Student: The target is magnesium-dependent phosphatase-1, with the sequence MADKAEKEAVPKLVVFDCDMCLWEPEMFELQQSPTRLDEATNSVVAGTDRVKLFKGAEQALLELSTQERFSDTRVAVASSTSRKESAMACLRLFQVSPGVTANDVLSYREIYPDNKGTHFKSLQKASGIAYKDMLFFDDCNWGDNCRDVEWACPGVVTTKTPNGLTPEKWAEGLVR

The starting nanobody is EVQLVESGGGLVQAGGSLRLSCVASGITKITPAMAWYRQPPGNERDWVATIYLDSTDYADSVKGRFTVSRDNAKNTLYLQMNSLEPEDTATYYCWDEPNIIWGQGTLVTVSS

Predicted structure:
Amino acid sequence: MADKAEKEAVPKLVVFDCDMCLWEPEMFELQQSPTRLDEATNSVVAGTDRVKLFKGAEQALLELSTQERFSDTRVAVASSTSRKESAMACLRLFQVSPGVTANDVLSYREIYPDNKGTHFKSLQKASGIAYKDMLFFDDCNWGDNCRDVEWACPGVVTTKTPNGLTPEKWAEGLVR
Amino acid sequence: EVQLVESGGGLVQAGGSLRLSCVASGITKITPAMAWYRQPPGNERDWVATIYLDSTDYADSVKGRFTVSRDNAKNTLYLQMNSLEPEDTATYYCWDEPNIIWGQGTLVTVSS
């Protein structure tokens, strides 16, 4: 009797919203620019404010950068923030593993105000990856970015993270 | 459907002033996190100012001349523009960050 080995199919592009998906709080809540990493807490310091990755975001970025099953998977962010420089500073400061920042894991950075259909059309053009091979995580706490992207870019697989990217939501997004 | 509508643009002489308004329509109020952008003719949309609650920030090119404020009772975001220069000529847009919507734009032309 022969068992079929199930091959795990992984996306070719994984895309994260930043604010309230990868990290908290929203970039617009910061009173000062991010300036350094506090390694003891793995938090980015912006004056008296602190930015912290969600546990699932830490896990996802580590897995995407280290696991063989993701060796052909590219990673992007799609953020509508008006605070691009703060978001970029956080990406450059957060460490995923020794010597590897969150920014180092990314192939693409779509960070600007607009409907996220615009971000995903740009990602398709830049990567050549079909929408059906893209996985998107977004908190969707105000508007429904997931619906907007699904409508503008049919085939993109979305997963809502209303409480930030938890390990459970990361696992949920990977199951097809 | 939520809409943001800018008004108050027009033609003004250099050194003059204008006050732009951005009003949300429908059942949604403007949020605590709003911004002004501008698009000069033939150019990209540039950041002008942000407001979060009472905290404000400005592009260097407008600091000291422009003031962003809001009146929650009127559901309105304002941009007071003083000491206008020809380089301020642009279509001005408001942006509601949590709701992820742009306004329609209002044209400001500053003549020398």

Tutor: All structures and outcomes here are computed predictions of the binding interface, not measurements.

Student: Numbering each chain sequentially, what do P98L, N99V and I100W do in the nanobody's CDR3?

Tutor: They bring a large predicted loss. In the starting design, our baseline, Pro98 rests against target Phe28 and Trp142, Asn99 grazes Trp142, and Ile100 meets target Ser80. The mutant has no reliable placement, so its contacts are unknown. Losing proline's rigidity or adding tryptophan's bulk may disturb the loop.

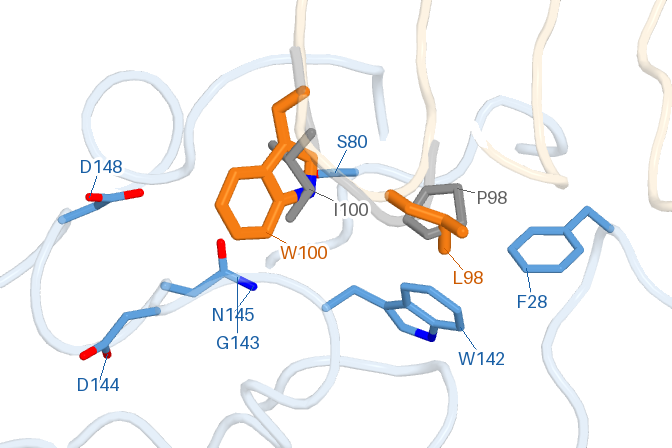
I100W and P98L near target Phe28, Ser80 and Trp142, with old side chains gray, new ones orange and target residues blue. In every panel, a dashed line is a polar contact in that particular model; only those that persist from model to model count as bonds in the text.

Student: What about T50A and Y52S in CDR2, with I100M?

Tutor: The modelled interface deteriorates sharply, and the pose becomes uncertain. Baseline Thr50 hydrogen-bonds to target Arg83, which alanine's side chain cannot do, while Tyr52 lies against target Phe28 and Glu29. With Ile100 also changed, the cause is unresolved.

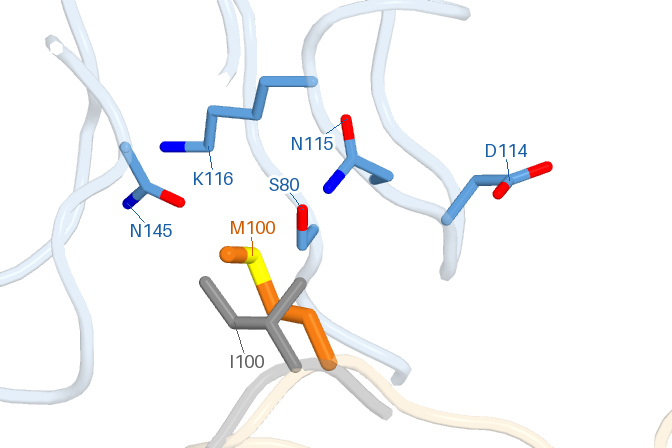
I100M beside target Ser80, Asp114 and Asn115.

Student: And Y52E with W95L?

Tutor: Computed binding goes far down, with no dependable pose. CDR3's Trp95 covers target Ser80, Pro113 and Asp114, and leucine offers less surface. Glutamate at 52 could also be repelled by target Glu29.

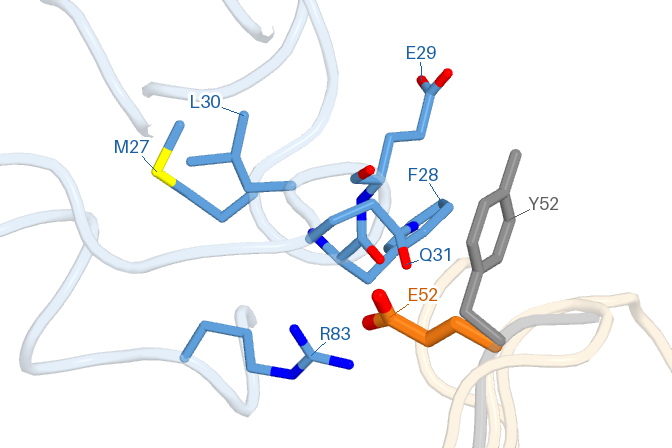
Y52E near target Phe28 and Glu29, overlaid on the baseline pose.

Student: How do Y52S, D57V and I100L fare?

Tutor: The modelled interface improves greatly, and this becomes the baseline. Ser52 gives up tyrosine's contact with target Glu29 but hydrogen-bonds to the backbone of target Phe28. Asp57 had no steady partner, whereas Val57 lies against target Arg83. Leu100 keeps the contact with target Ser80. In CDR1, Lys29 and Pro32 now reach target Trp142, and Pro32 also meets Phe28. A smaller residue at 52 may let the binder settle closer, though Y52S also appeared in a losing mutant.

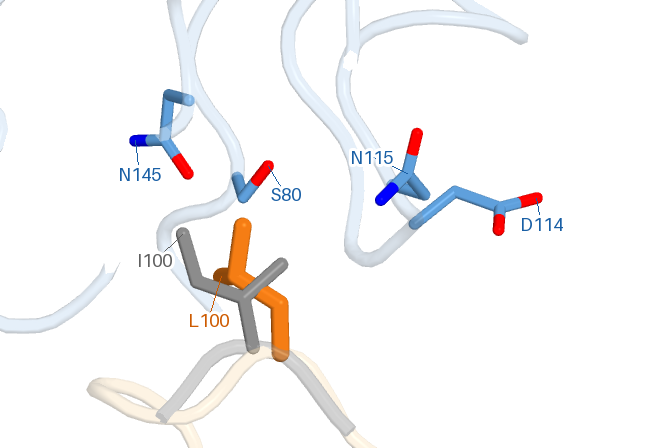
I100L with target Ser80, Asp114, Asn115 and Asn145.

Student: What happens with D54I and S55G in CDR2?

Tutor: There is a predicted gain, and both carry forward. Asp54 touched only target Gln31, while Ile54 reaches Glu29 too. Removing a negative charge beside that glutamate plausibly helps. The gain comes even though Gly55 has less contact with Gln31 than serine did, and Leu100 loosens from target Ser80.

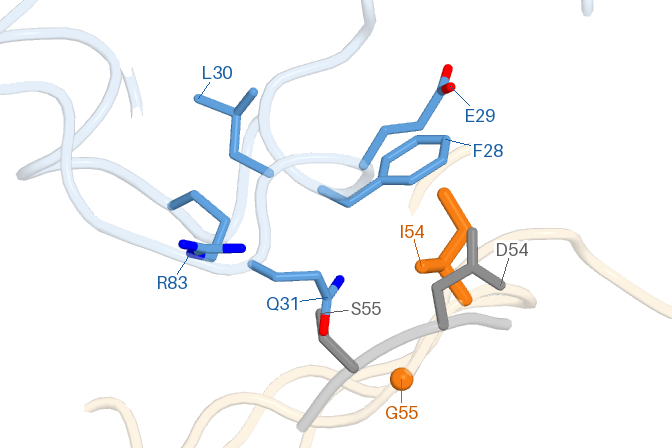
D54I and S55G near target Glu29 and Gln31.

Student: Suppose we add I54V, G55E and L100E?

Tutor: The modelled interaction gets much weaker, and the binder cannot be placed reliably. Valine only trims Ile54, but the glutamates introduce charge near acidic target residues. Gly55 skims target Gln31, close to Glu29, and Leu100 brushes target Ser80, Asp114, Asn115 and Asn145. Repulsion is one possible explanation.

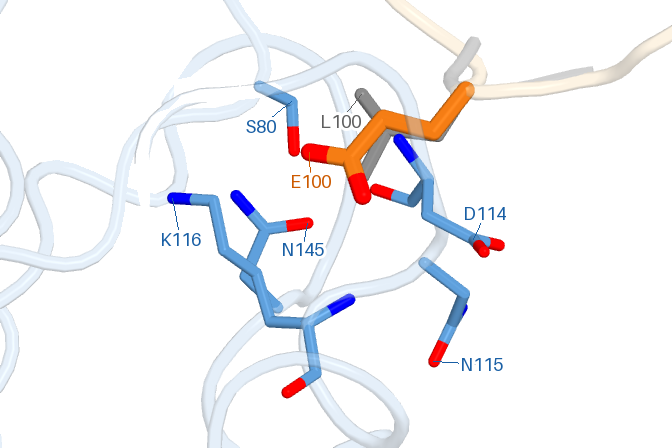
L100E near target Asp114, Asn115 and Lys116, overlaid on the baseline pose.

Student: What about T50Y, E97L and L100T?

Tutor: That set is computed to be highly unfavorable, leaving the pose in doubt. CDR3's Glu97 hydrogen-bonds to target Thr81 and Ser82, including the Ser82 backbone, and leucine's side chain can make none of those bonds. Thr50 also bonds to Ser82 in this baseline, where tyrosine may be too large. Threonine at 100 offers less nonpolar surface.

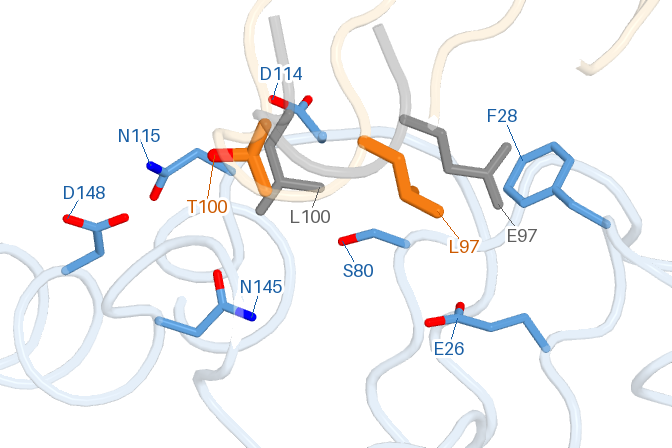
E97L and L100T with target Phe28, Ser80 and Asp114.

Student: And just P98L with N99R?

Tutor: Computed binding goes down. Leu98 keeps proline's contact with target Trp142 and adds Phe28, and Leu100 gains target Ser80 and Lys116. However, Arg99 finds no steady partner where asparagine grazed Trp142, and binder Pro32 loses both aromatic rings. That loss may outweigh the new contacts.

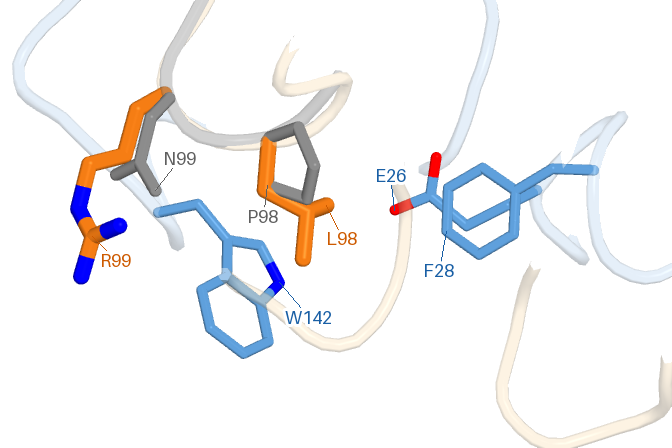
P98L and N99R near target Phe28 and Trp142.

Student: What if P32R joins P98L and N99R?

Tutor: The predicted loss against the baseline is now large, with no trustworthy pose. P32R is the only difference from the previous mutant, so it accounts for the further drop in this setting. Compact Pro32 fits against target Phe28 and Trp142, a spot that probably suits a long, charged arginine poorly.

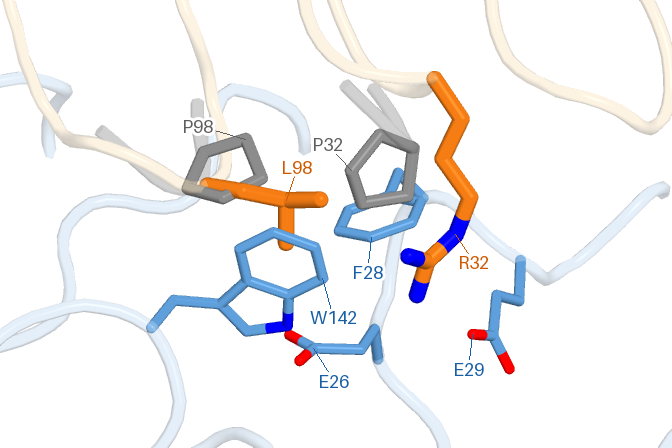
P32R and P98L beside target Phe28, Glu29 and Trp142.

Student: How about P32Y, S52A and E97D?

Tutor: The modelled interface deteriorates badly, and its geometry is uncertain. Tyrosine adds bulk where Pro32 meets the target's rings, alanine lacks the hydroxyl Ser52 can offer the target Phe28 backbone, and aspartate may be too short for Glu97's bonds to target Thr81 and Ser82.

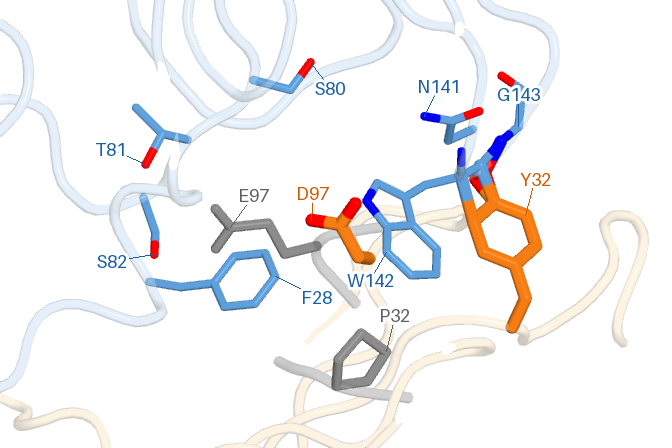
E97D and P32Y with target Phe28, Thr81, Ser82 and Trp142.

Student: What comes of I54T, G55T and P98W?

Tutor: A much weaker modelled interaction, without a settled pose. Threonine offers target Glu29 and Gln31 less nonpolar surface than Ile54 and restricts the backbone more than Gly55. Tryptophan might crowd target Trp142, where Pro98 sits. These effects cannot be separated.

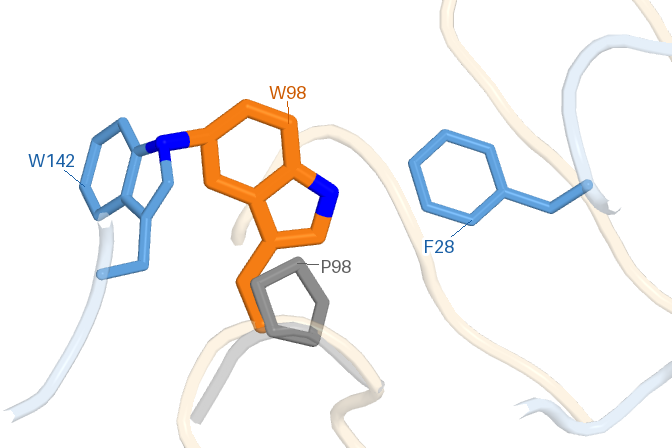
P98W beside target Phe28 and Trp142.

Student: And A35H, V57Y and E97M?

Tutor: Computed binding falls steeply, and no placement is convincing. Ala35 lies at the edge of target Ser82, perhaps with little room for histidine. Methionine cannot reproduce Glu97's hydrogen bonds. Tyrosine enlarges Val57 beside target Gln31 and Arg83, but its own effect is hidden.

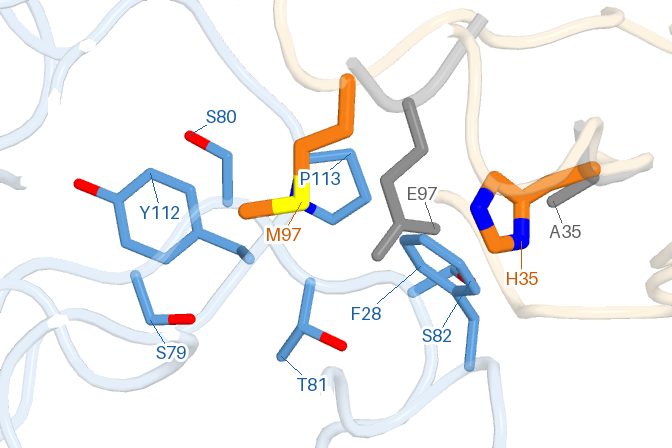
E97M and A35H near target Thr81, Ser82 and Pro113, overlaid on the baseline pose.

Student: What do three tyrosines do, with I30Y, W95Y and N99Y?

Tutor: They are computed to be strongly unfavorable, with an unresolved pose. Binder Ile30 and Asn99 only graze target Trp142, so two new rings could crowd it. Tyrosine at 95 may cover target Pro113 and Asp114 less well than tryptophan.

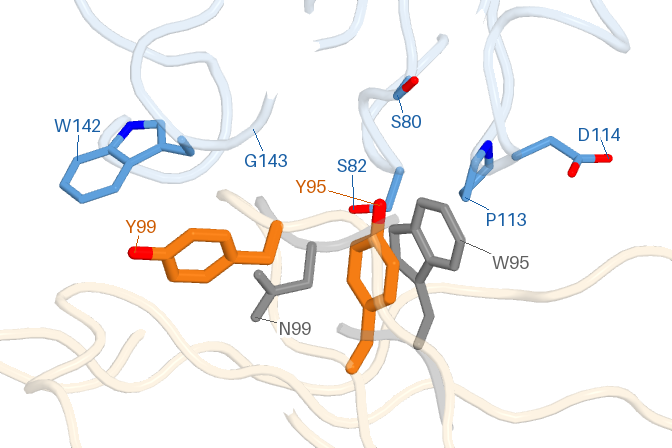
W95Y and N99Y with target Pro113, Asp114 and Trp142.

Student: What about I54V, V57W and N99L?

Tutor: The modelled interaction gets stronger, giving a new baseline. Val54 keeps target Glu29 and Gln31. Trp57 meets target Gln31 and Arg83 as valine did, but with a broad ring that suits arginine. Leu99 turns asparagine's glancing touch into hydrophobic contact with target Trp142. Pro98 also regains target Phe28, Leu100 meets target Ser80 and Lys116, and Glu97 is no longer close to the like-charged target Asp19. No single mutation can claim the credit.

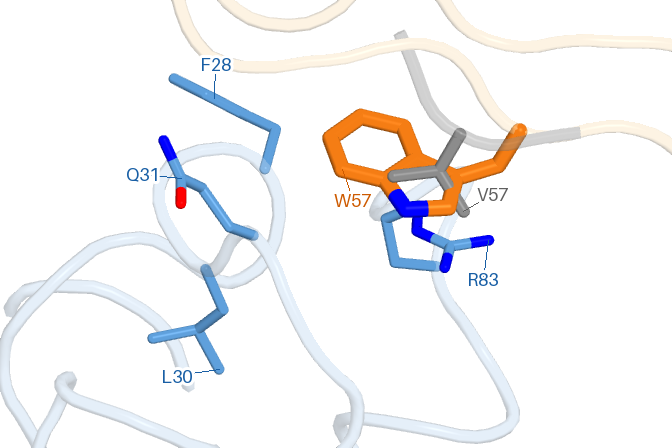
V57W near target Gln31 and Arg83.

Student: And P32Y, L99R and L100S?

Tutor: They give a large predicted loss. Tyr32 holds neither of proline's partners, target Phe28 and Trp142. Arg99 still lies against Trp142, and Ser100 hydrogen-bonds to target Ser80 but loses leucine's contact with Lys116. In CDR2, Thr50 stops nestling against target Arg83, and Trp57 leaves Gln31. The new hydrogen bond apparently cannot repay so much lost packing.

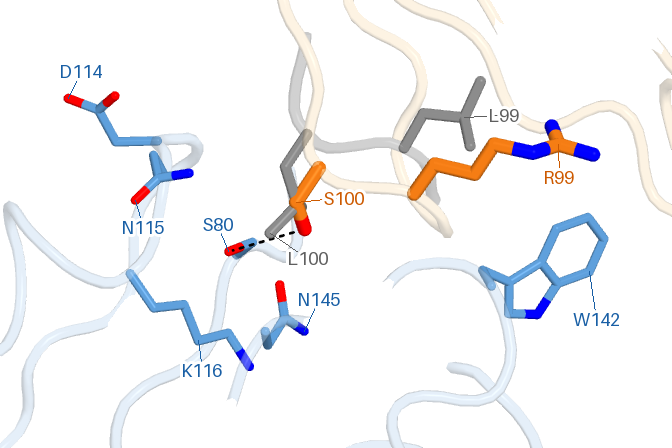
L100S and L99R with target Ser80, Lys116 and Trp142.

Student: Which design comes out best overall?

Tutor: The one carrying Y52S, D54V, S55G, D57W, N99L and I100L. Its interface is confidently modelled, and its predicted binding is far stronger than the start's. Its sequence is EVQLVESGGGLVQAGGSLRLSCVASGITKITPAMAWYRQPPGNERDWVATISLVGTWYADSVKGRFTVSRDNAKNTLYLQMNSLEPEDTATYYCWDEPLLIWGQGTLVTVSS

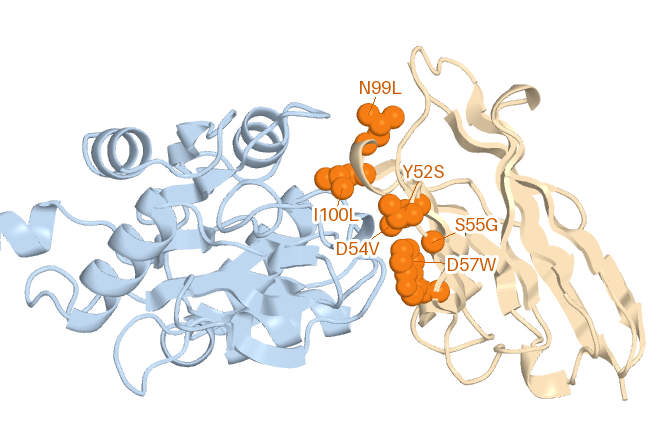
The final complex, with the target pale blue, the binder pale orange and side chains that differ from the start as orange spheres.

Student: So what does this target want from a binder?

Tutor: The predictions favor compact nonpolar side chains around target Phe28 and Trp142, supplied by binder Pro32, Ala33, Pro98 and Leu99. They favor hydrogen bonds from Glu97 to target Thr81 and Ser82, from Thr50 to Ser82, and from a small Ser52 to the Phe28 backbone.

Hydrophobic residues suit the flanks: binder Val54 by target Glu29 and Gln31, Trp57 by Gln31 and Arg83, and Leu100 by Ser80 and Lys116. The binder's aromatic Tyr37, Trp95 and Trp102 cover target Pro113.

The predictions argue against bulky replacements for Pro32 or Pro98, changes to Glu97 or Trp95, and acidic residues near target Glu29 or Asp114. Because mutations came in groups, most of these preferences remain inferences.